The starting design was a 66-residue minibinder with three helices, set against calmodulin, the two-lobed calcium sensor.

Target sequence: MAADVLAKNELSEEQVSEFKEAFSLFDKDGDGQITTKELGTVMRSLGQNPSESELQDMINEVDADNNGTIDFPEFLTMMARKMKDTDSEEEIREAFKVFDRDNNGFISAAELRHVMTSIGEKLTDDEVDEMIREADQDGDGRIDYNEFVQLMMQK

Starting binder sequence: PRNYRRIWRRTYEGIRLVRRVKKEIEEEDDDDDDGKKKLRLILVFILVYYRSLYGERFAIFLLNNL

In silico complex, binder last:
Amino acid sequence: MAADVLAKNELSEEQVSEFKEAFSLFDKDGDGQITTKELGTVMRSLGQNPSESELQDMINEVDADNNGTIDFPEFLTMMARKMKDTDSEEEIREAFKVFDRDNNGFISAAELRHVMTSIGEKLTDDEVDEMIREADQDGDGRIDYNEFVQLMMQK
Amino acid sequence: PRNYRRIWRRTYEGIRLVRRVKKEIEEEDDDDDDGKKKLRLILVFILVYYRSLYGERFAIFLLNNL
Repeated sequence: MAADVLAKNELSEEQVSEFKEAFSLFDKDGDGQITTKELGTVMRSLGQNPSESELQDMINEVDADNNGTIDFPEFLTMMARKMKDTDSEEEIREAFKVFDRDNNGFISAAELRHVMTSIGEKLTDDEVDEMIREADQDGDGRIDYNEFVQLMMQK
Repeated sequence: PRNYRRIWRRTYEGIRLVRRVKKEIEEEDDDDDDGKKKLRLILVFILVYYRSLYGERFAIFLLNNL
């Protein structure tokens, strides 16, 4: 059973462990269930203010056994499906635009530093340059779209 | 040494996944309110997943910049 679930969802044991960690942030009681109260607490921590009716509606949409809560298998199935979807060219291009703020077709060191600072990575100027070098095949000190695609597709 | 490839990959994957779901929410027919509610819940789950793994600032970046 456990091996069949992992194989069916194509998840590693490490990925399942990571999903369980995330699930535990909702399930404070550790009873294996996410309630409207727990969902509401988490959503408010993200700066949202859902009504009780909205919380019930969201849980009802995914609650396969109609018990008013979300259990870990339901959470896992939803997350696994989203994680397995293949990349599209549109998605890679849209991600590139998040870095290329000037929309000039290149990611500069300054643009990379801005994104890294925004996500909480404290990188020195030398470390930012090193990140650029990892993708910069032609050595011009910046990353064009084709280099970005190759970086994202490498193993 | 830092694993810069891992930093590149995690940042890209978070951006891709959040943008995909937000776009799916925008593309749902207004008459299919149930589909939008399911997608909103999935978005919350994704944000909490990234918060759990990579920190609050990453989750806030994904929420606010996409």

All structures and binding outcomes here were predicted computationally, not measured.

The binder's first helix lay in the target's C-terminal lobe, with W8, Y12 and I15 facing nonpolar residues and arginines reaching the acidic rim. Its second helix placed L41, F45 and Y49 in the N-terminal lobe, and its third rested near the target's I119. Below, edited residues are the binder's and the residues they contact are the target's. Each variant was built on the running best, initially the starting design.

The first variant was I42E+Y54M+F61W. I42 had leaned on K82, Y54 had no stable partner, and F61 had covered V98, S118 and I119. The predicted effect on binding was favorable, and this became the running best. E42 formed a salt bridge with K82 and touched M78, M54 reached E121, and W61 covered the same patch with a larger ring. Any of these could have helped.

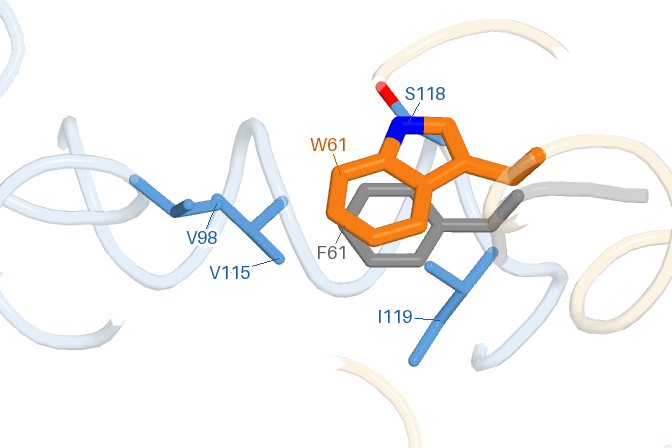
F61W beside the target's V98, S118 and I119, with the old side chain gray, the new one orange and target residues blue. The close-ups each come from a single predicted structure, whose polar contacts are dashed; the description keeps to bonds found in a majority of the models.

In R5L+Y12M+R20N, R5 had hydrogen-bonded to Q154, Y12 had bonded to D87 while lying against I92, A95, F148 and M152, and R20 had paired with D85 and E91. Due to these edits, the modelled interaction was undermined. L5 found nonpolar partners, M12 shifted toward F96 and F99, and N20 kept only a hydrogen bond to E91. Losing several polar links to the acidic rim together may have been the cost.

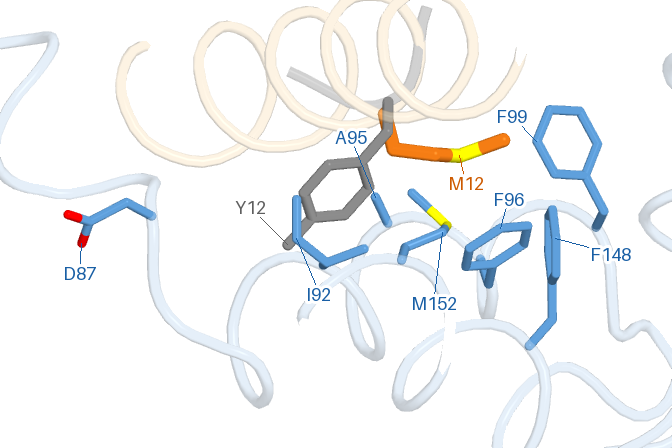
Y12M with the target's D87, I92, F96 and F99.

W8Y+Y12F+L41V altered Y12 and two pocket residues: W8 had sat among F99, L112, M131, I143, F148, L151 and M152, and L41 among L39, M58, V62 and I70. Relative to the running best, predicted binding was weaker. Y8 lost F99, I143, F148 and M152, F12 lacked the hydroxyl for D87, and V41 fell short of L39 and I70. The smaller side chains probably underfilled both lobes.

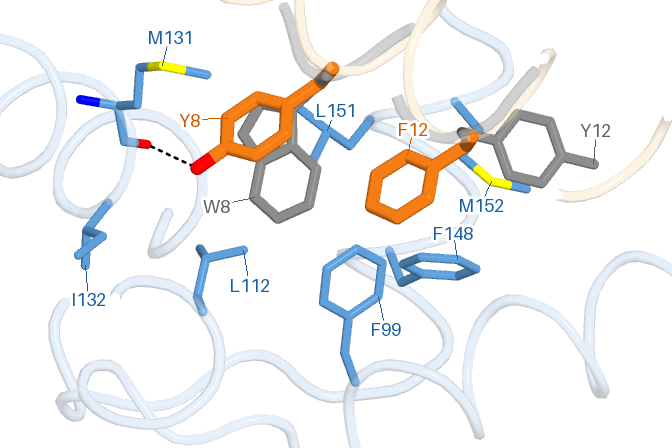
W8Y and Y12F near the target's F99, M131 and F148.

R5F+R51Q+S52K replaced R5's bond to Q154, R51's contacts with S45 and L25, and S52's contact with A22. The computed effect was neutral. F5 lay on L151 and Q154, Q51 kept L25, and K52 spread over E21, A22 and L25. New packing may have offset the lost hydrogen bonds.

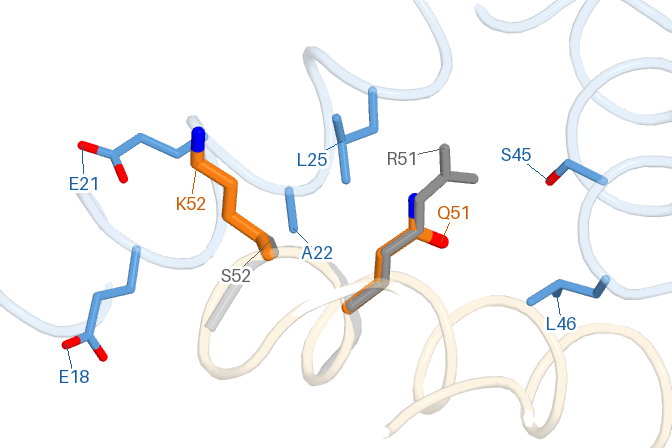
S52K and R51Q near the target's E21, L25 and S45.

R5Y+E42I+R57K changed R5 again, along with E42, the partner of K82, and R57, which had bonded to the T117 backbone. The predicted interaction was undisturbed. Y5 lay on L151 and Q154, K57 on I119 and G120, and I42 touched M78 and K82 without a salt bridge. That bridge therefore seemed dispensable, at least in this combination.

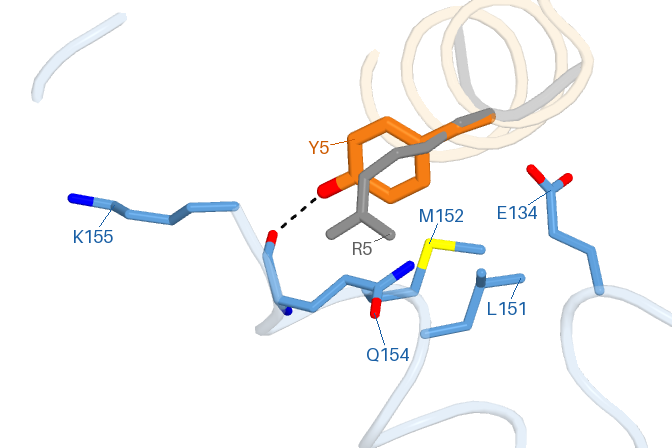
R5Y beside the target's E134, L151 and Q154.

Before R16F+D34K+K37A, R16 had paired with D87 and E91, D34 had sat near the like-charged E61, and K37 had paired with D57. Relative to the running best, modelled binding was neither stronger nor weaker. All three replacements kept their neighbors, but without salt bridges. Exposed ion pairs compete with water and may have contributed little, or relief of the repulsion at E61 may have compensated.

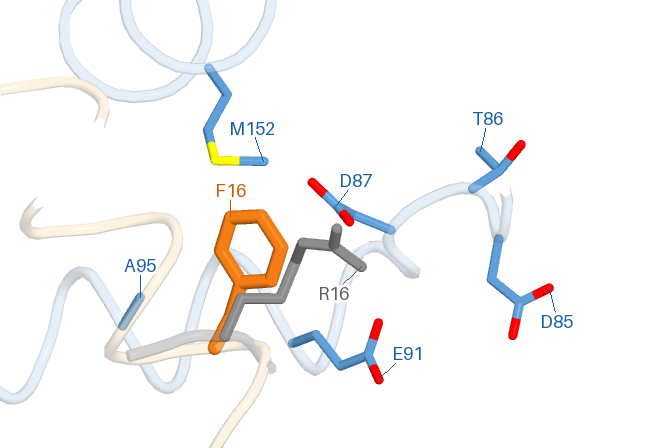
R16F beside the target's D87 and E91.

D34E+K38R+R40K preserved each charge. D34 had been near E61, K38 near R81, and R40 had engaged Q48, E54 and M58. The predicted effect was neutral. E34 and R38 both touched E61, while K40 only grazed M58, suggesting that R40's polar contacts were not decisive.

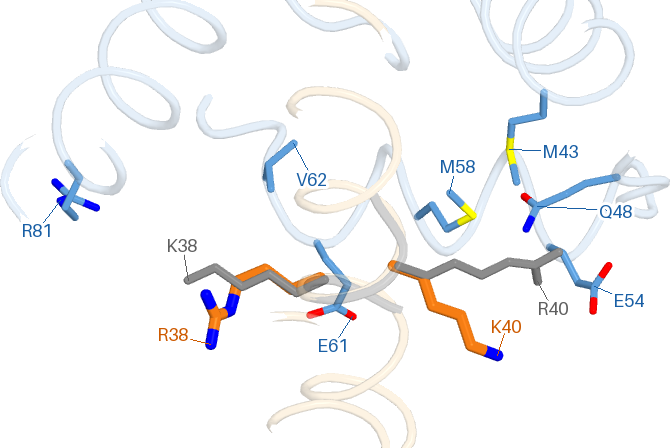
R40K and K38R near the target's E54, M58 and E61.

R5I+Y12N+S52Y revisited R5 at Q154, Y12 between D87 and the nonpolar pocket, and S52 at A22. The computed interaction was undisturbed. I5 touched L151, N12 kept only F148 and M152, and Y52 lay across E18, E21 and A22. The added ring may have compensated, but this result cautioned against blaming Y12 alone for the earlier losses.

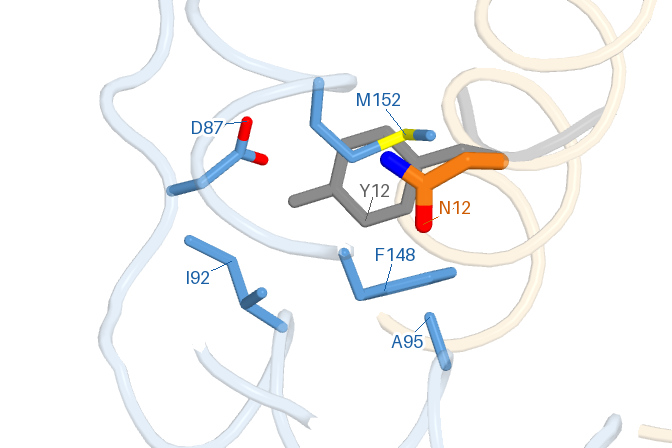
Y12N with the target's D87, F148 and M152.

In R9K+V21T+K37A, R9 had bonded to the backbone of M152 and Q154, V21 had only brushed K82, and K37 had paired with D57. Relative to the running best, predicted binding was stronger, and all three edits were carried forward. K9 kept the Q154 bond and lay on M152, T21 hydrogen-bonded to K82, and A37 still touched D57 and M58. Threonine offers a hydroxyl on a valine-sized frame, which plausibly suited the lysine, though its share was not isolated.

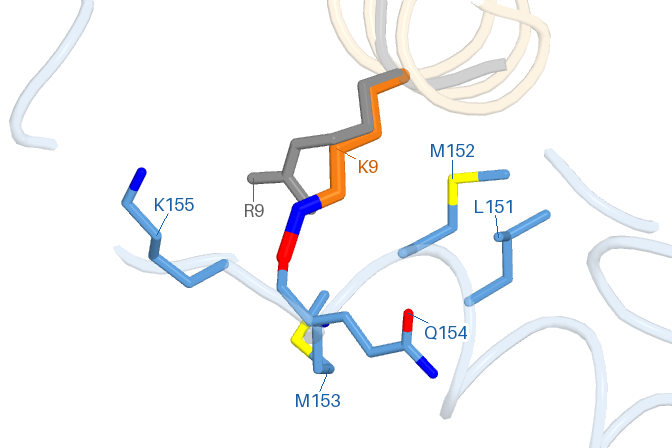
R9K beside the target's M152 and Q154.

I7M+V48A+I60L changed I7, on M131, V48, on A22, L25 and F26, and I60, which had skimmed S45. The modelled effect was neutral. M7 added M116 and L60 reached L46, while A48 retained only F26. Small gains and losses of packing may have cancelled.

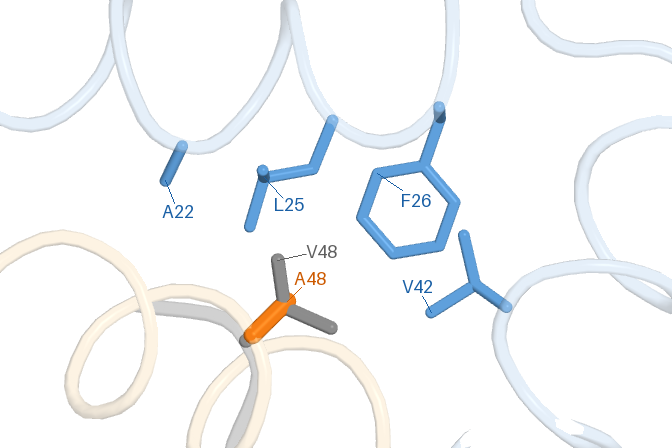
V48A with the target's A22, L25 and F26.

In I7T+E13N+L41M, I7 had touched M131, E13 had no lasting partner, and L41 had filled its pocket. The predicted interaction was undisturbed. T7 kept M131, N13 stayed free, and M41 reached L39, M58, V62 and I70. Unlike valine, methionine was apparently long enough to stand in for leucine.

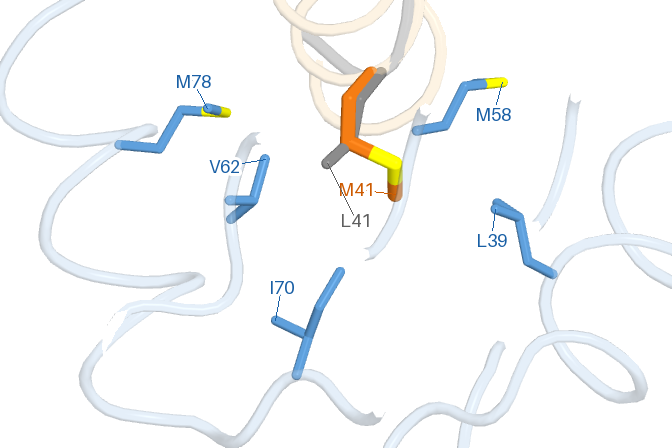
L41M among the target's L39, M58, V62 and I70.

A37W+Y49K+S52H replaced A37, on D57 and M58, S52, on A22, and Y49, which had bonded to E18 and nestled against F19, A22, M79 and M83. Relative to the running best, computed binding was weaker. W37 added E54 and H52 bonded to E21, but K49 kept only F19. Exchanging a well-packed ring for a charge in a largely nonpolar site was the likeliest cause.

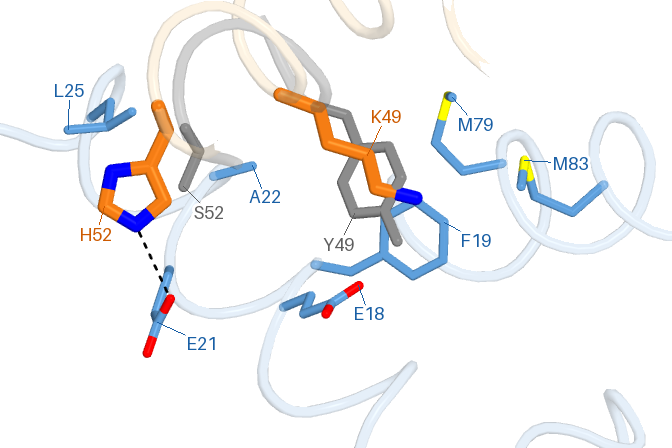
Y49K and S52H near the target's E18, F19, E21 and M79.

Before R5F+K23R+V48A, R5 had engaged E134 and Q154, K23 had paired with E90, and V48 had covered A22, L25 and F26. The predicted effect was neutral. F5 lay along L151, Q154 and K155, R23 switched to E94, and A48 again kept just F26. Position 48 thus appeared to tolerate a smaller residue.

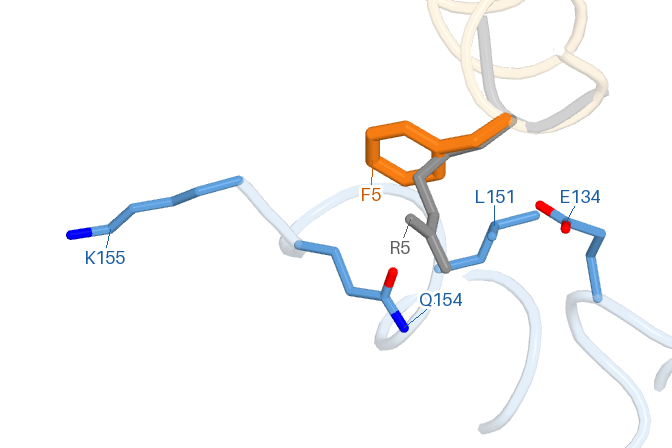
F5, from the R5F edit, near the target's L151, Q154 and K155.

A37S+R40D+V48W changed A37, on D57 and M58, R40, paired with E54, and V48, on the F26 patch. Due to these edits, the modelled interaction was undermined. S37 lost steady contact and D40 scarcely met M58, although W48 added V42 and a bond to the A22 backbone. Since lysine at 40 had been tolerated without the salt bridge, an acid near E54 or crowding by tryptophan seemed likelier causes than the lost pair.

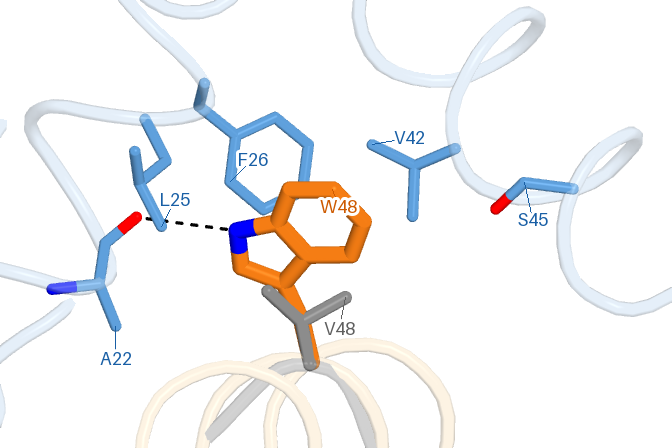
V48W with the target's A22, F26 and V42.

In I15F+W61M+L66Y, I15 had fitted against A95, V98 and F99, W61 had covered V98, S118 and I119, and L66 had grazed V98. Relative to the running best, predicted binding was weaker. F15 kept only V98 and M61 only I119, while Y66 bonded to R101 and H114. Those peripheral bonds probably could not repay the lost nonpolar packing.

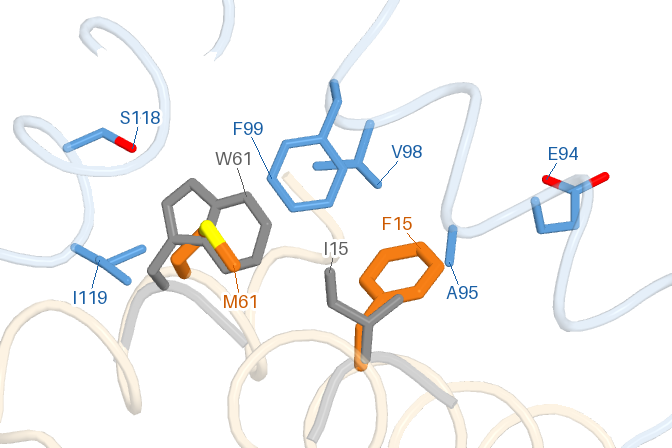
W61M and I15F near the target's V98, F99 and I119.

Before E42A+V44A+L53F, E42 had engaged M78 and K82, V44 had rested on F26 and M43, and L53 on E18. The computed effect was detrimental. A42 kept only M78, A44 hardly reached its neighbors, and F53 had no stable partner. Isoleucine at 42 had been tolerated, so lost packing looked more important than lost charge.

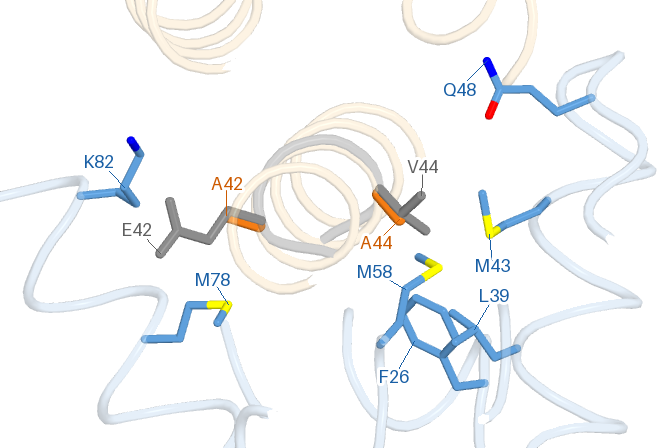
V44A and E42A near the target's F26, M43, M78 and K82.

K9W+Y12K+R57F replaced K9, at M152 and Q154, Y12, between D87 and the pocket, and R57, bonded to the T117 backbone. The predicted interaction was undermined. W9 and F57 made packing contacts without those backbone bonds, and K12 paired with D87 but left I92, A95 and F148. A charge beside this nonpolar pocket may have been costlier than the neutral asparagine tried earlier.

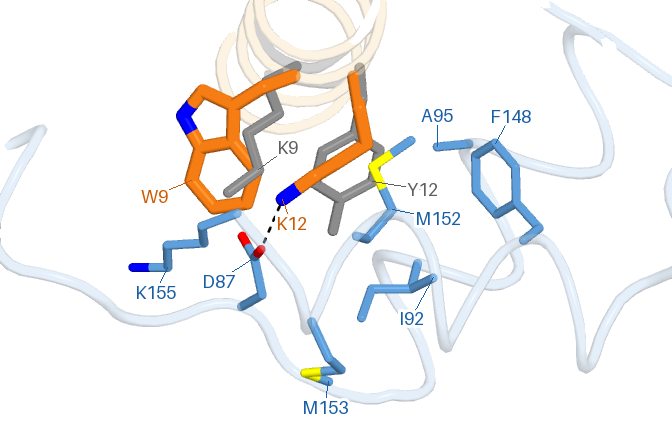
Y12K and K9W near the target's D87, F148 and M152.

In R16Q+D34E+L47F, R16 had paired with D87 and E91, D34 had been near E61, and L47 had touched L46. Relative to the running best, modelled binding was weaker. Q16 traded its salt bridges for a bond to the E91 backbone, E34 stayed near E61, and F47 added V42. The contacts gave no clear explanation, since a variant with phenylalanine at 16 had lost the same bridges without a predicted penalty.

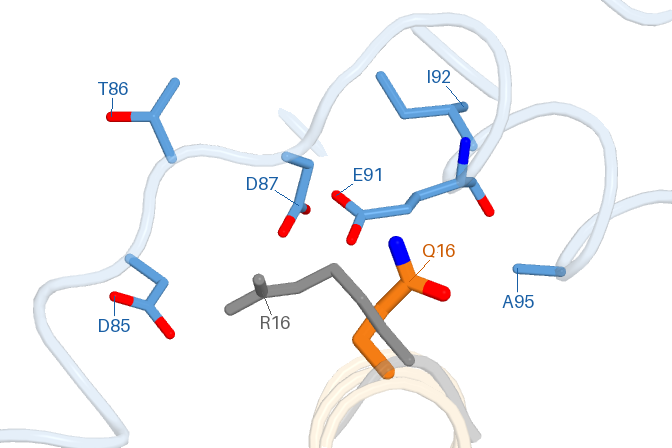
R16Q beside the target's D87 and E91.

R6N+R57Q+L63Q changed R6, paired with E14, R57, bonded to T117, and L63, on L46 and Q48. The predicted effect was neutral. N6 lost contact, Q57 bonded to the backbone of T117 and S118, and Q63 bonded to the L46 backbone and to Q48. Glutamine's amide apparently served well enough at these edges.

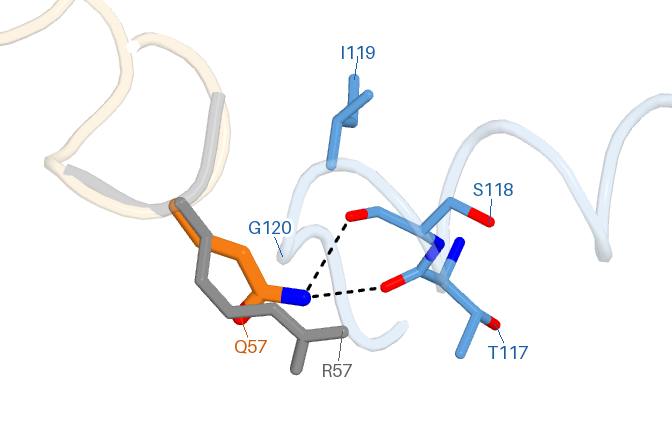
R57Q along the target's T117, S118, I119 and G120.

The best design overall carried R9K+V21T+K37A+I42E+Y54M+F61W. It was predicted to bind far better than the start, with a confidently modelled interface.

Final binder sequence: PRNYRRIWKRTYEGIRLVRRTKKEIEEEDDDDDDGKAKLRLELVFILVYYRSLMGERFAIWLLNNL

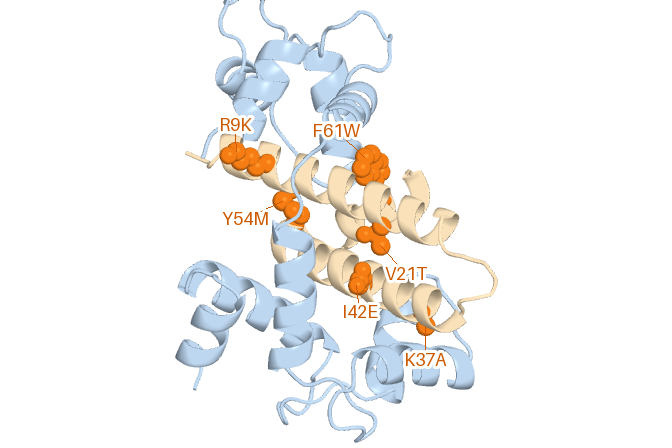
The final complex, with the target pale blue, the binder pale orange and side chains that differ from the start as orange spheres.

For calmodulin, the predictions favored nonpolar side chains fitted to both lobes, though grouped edits leave individual credit uncertain. In the C-terminal lobe, they favored the binder's large W8, branched I15 and aromatic W61, with Y12 a reasonable but not indispensable choice. In the N-terminal lobe, they favored leucine or methionine at binder position 41, valine at 44, a small residue at 48 and tyrosine at 49; the binder's F45 was well packed but never varied.

At the rim, the favored design offered the binder's T21 and E42 to the target's K82 and kept R16 and R20 facing acidic residues, while binder positions 5, 7 and 52 accepted varied chemistry. The predictions argued against shrinking binder residues 8, 41, 44 or 61, adding bulk at 15 or 48, placing lysine at 12 or 49, and putting an acid at 40 beside the target's E54.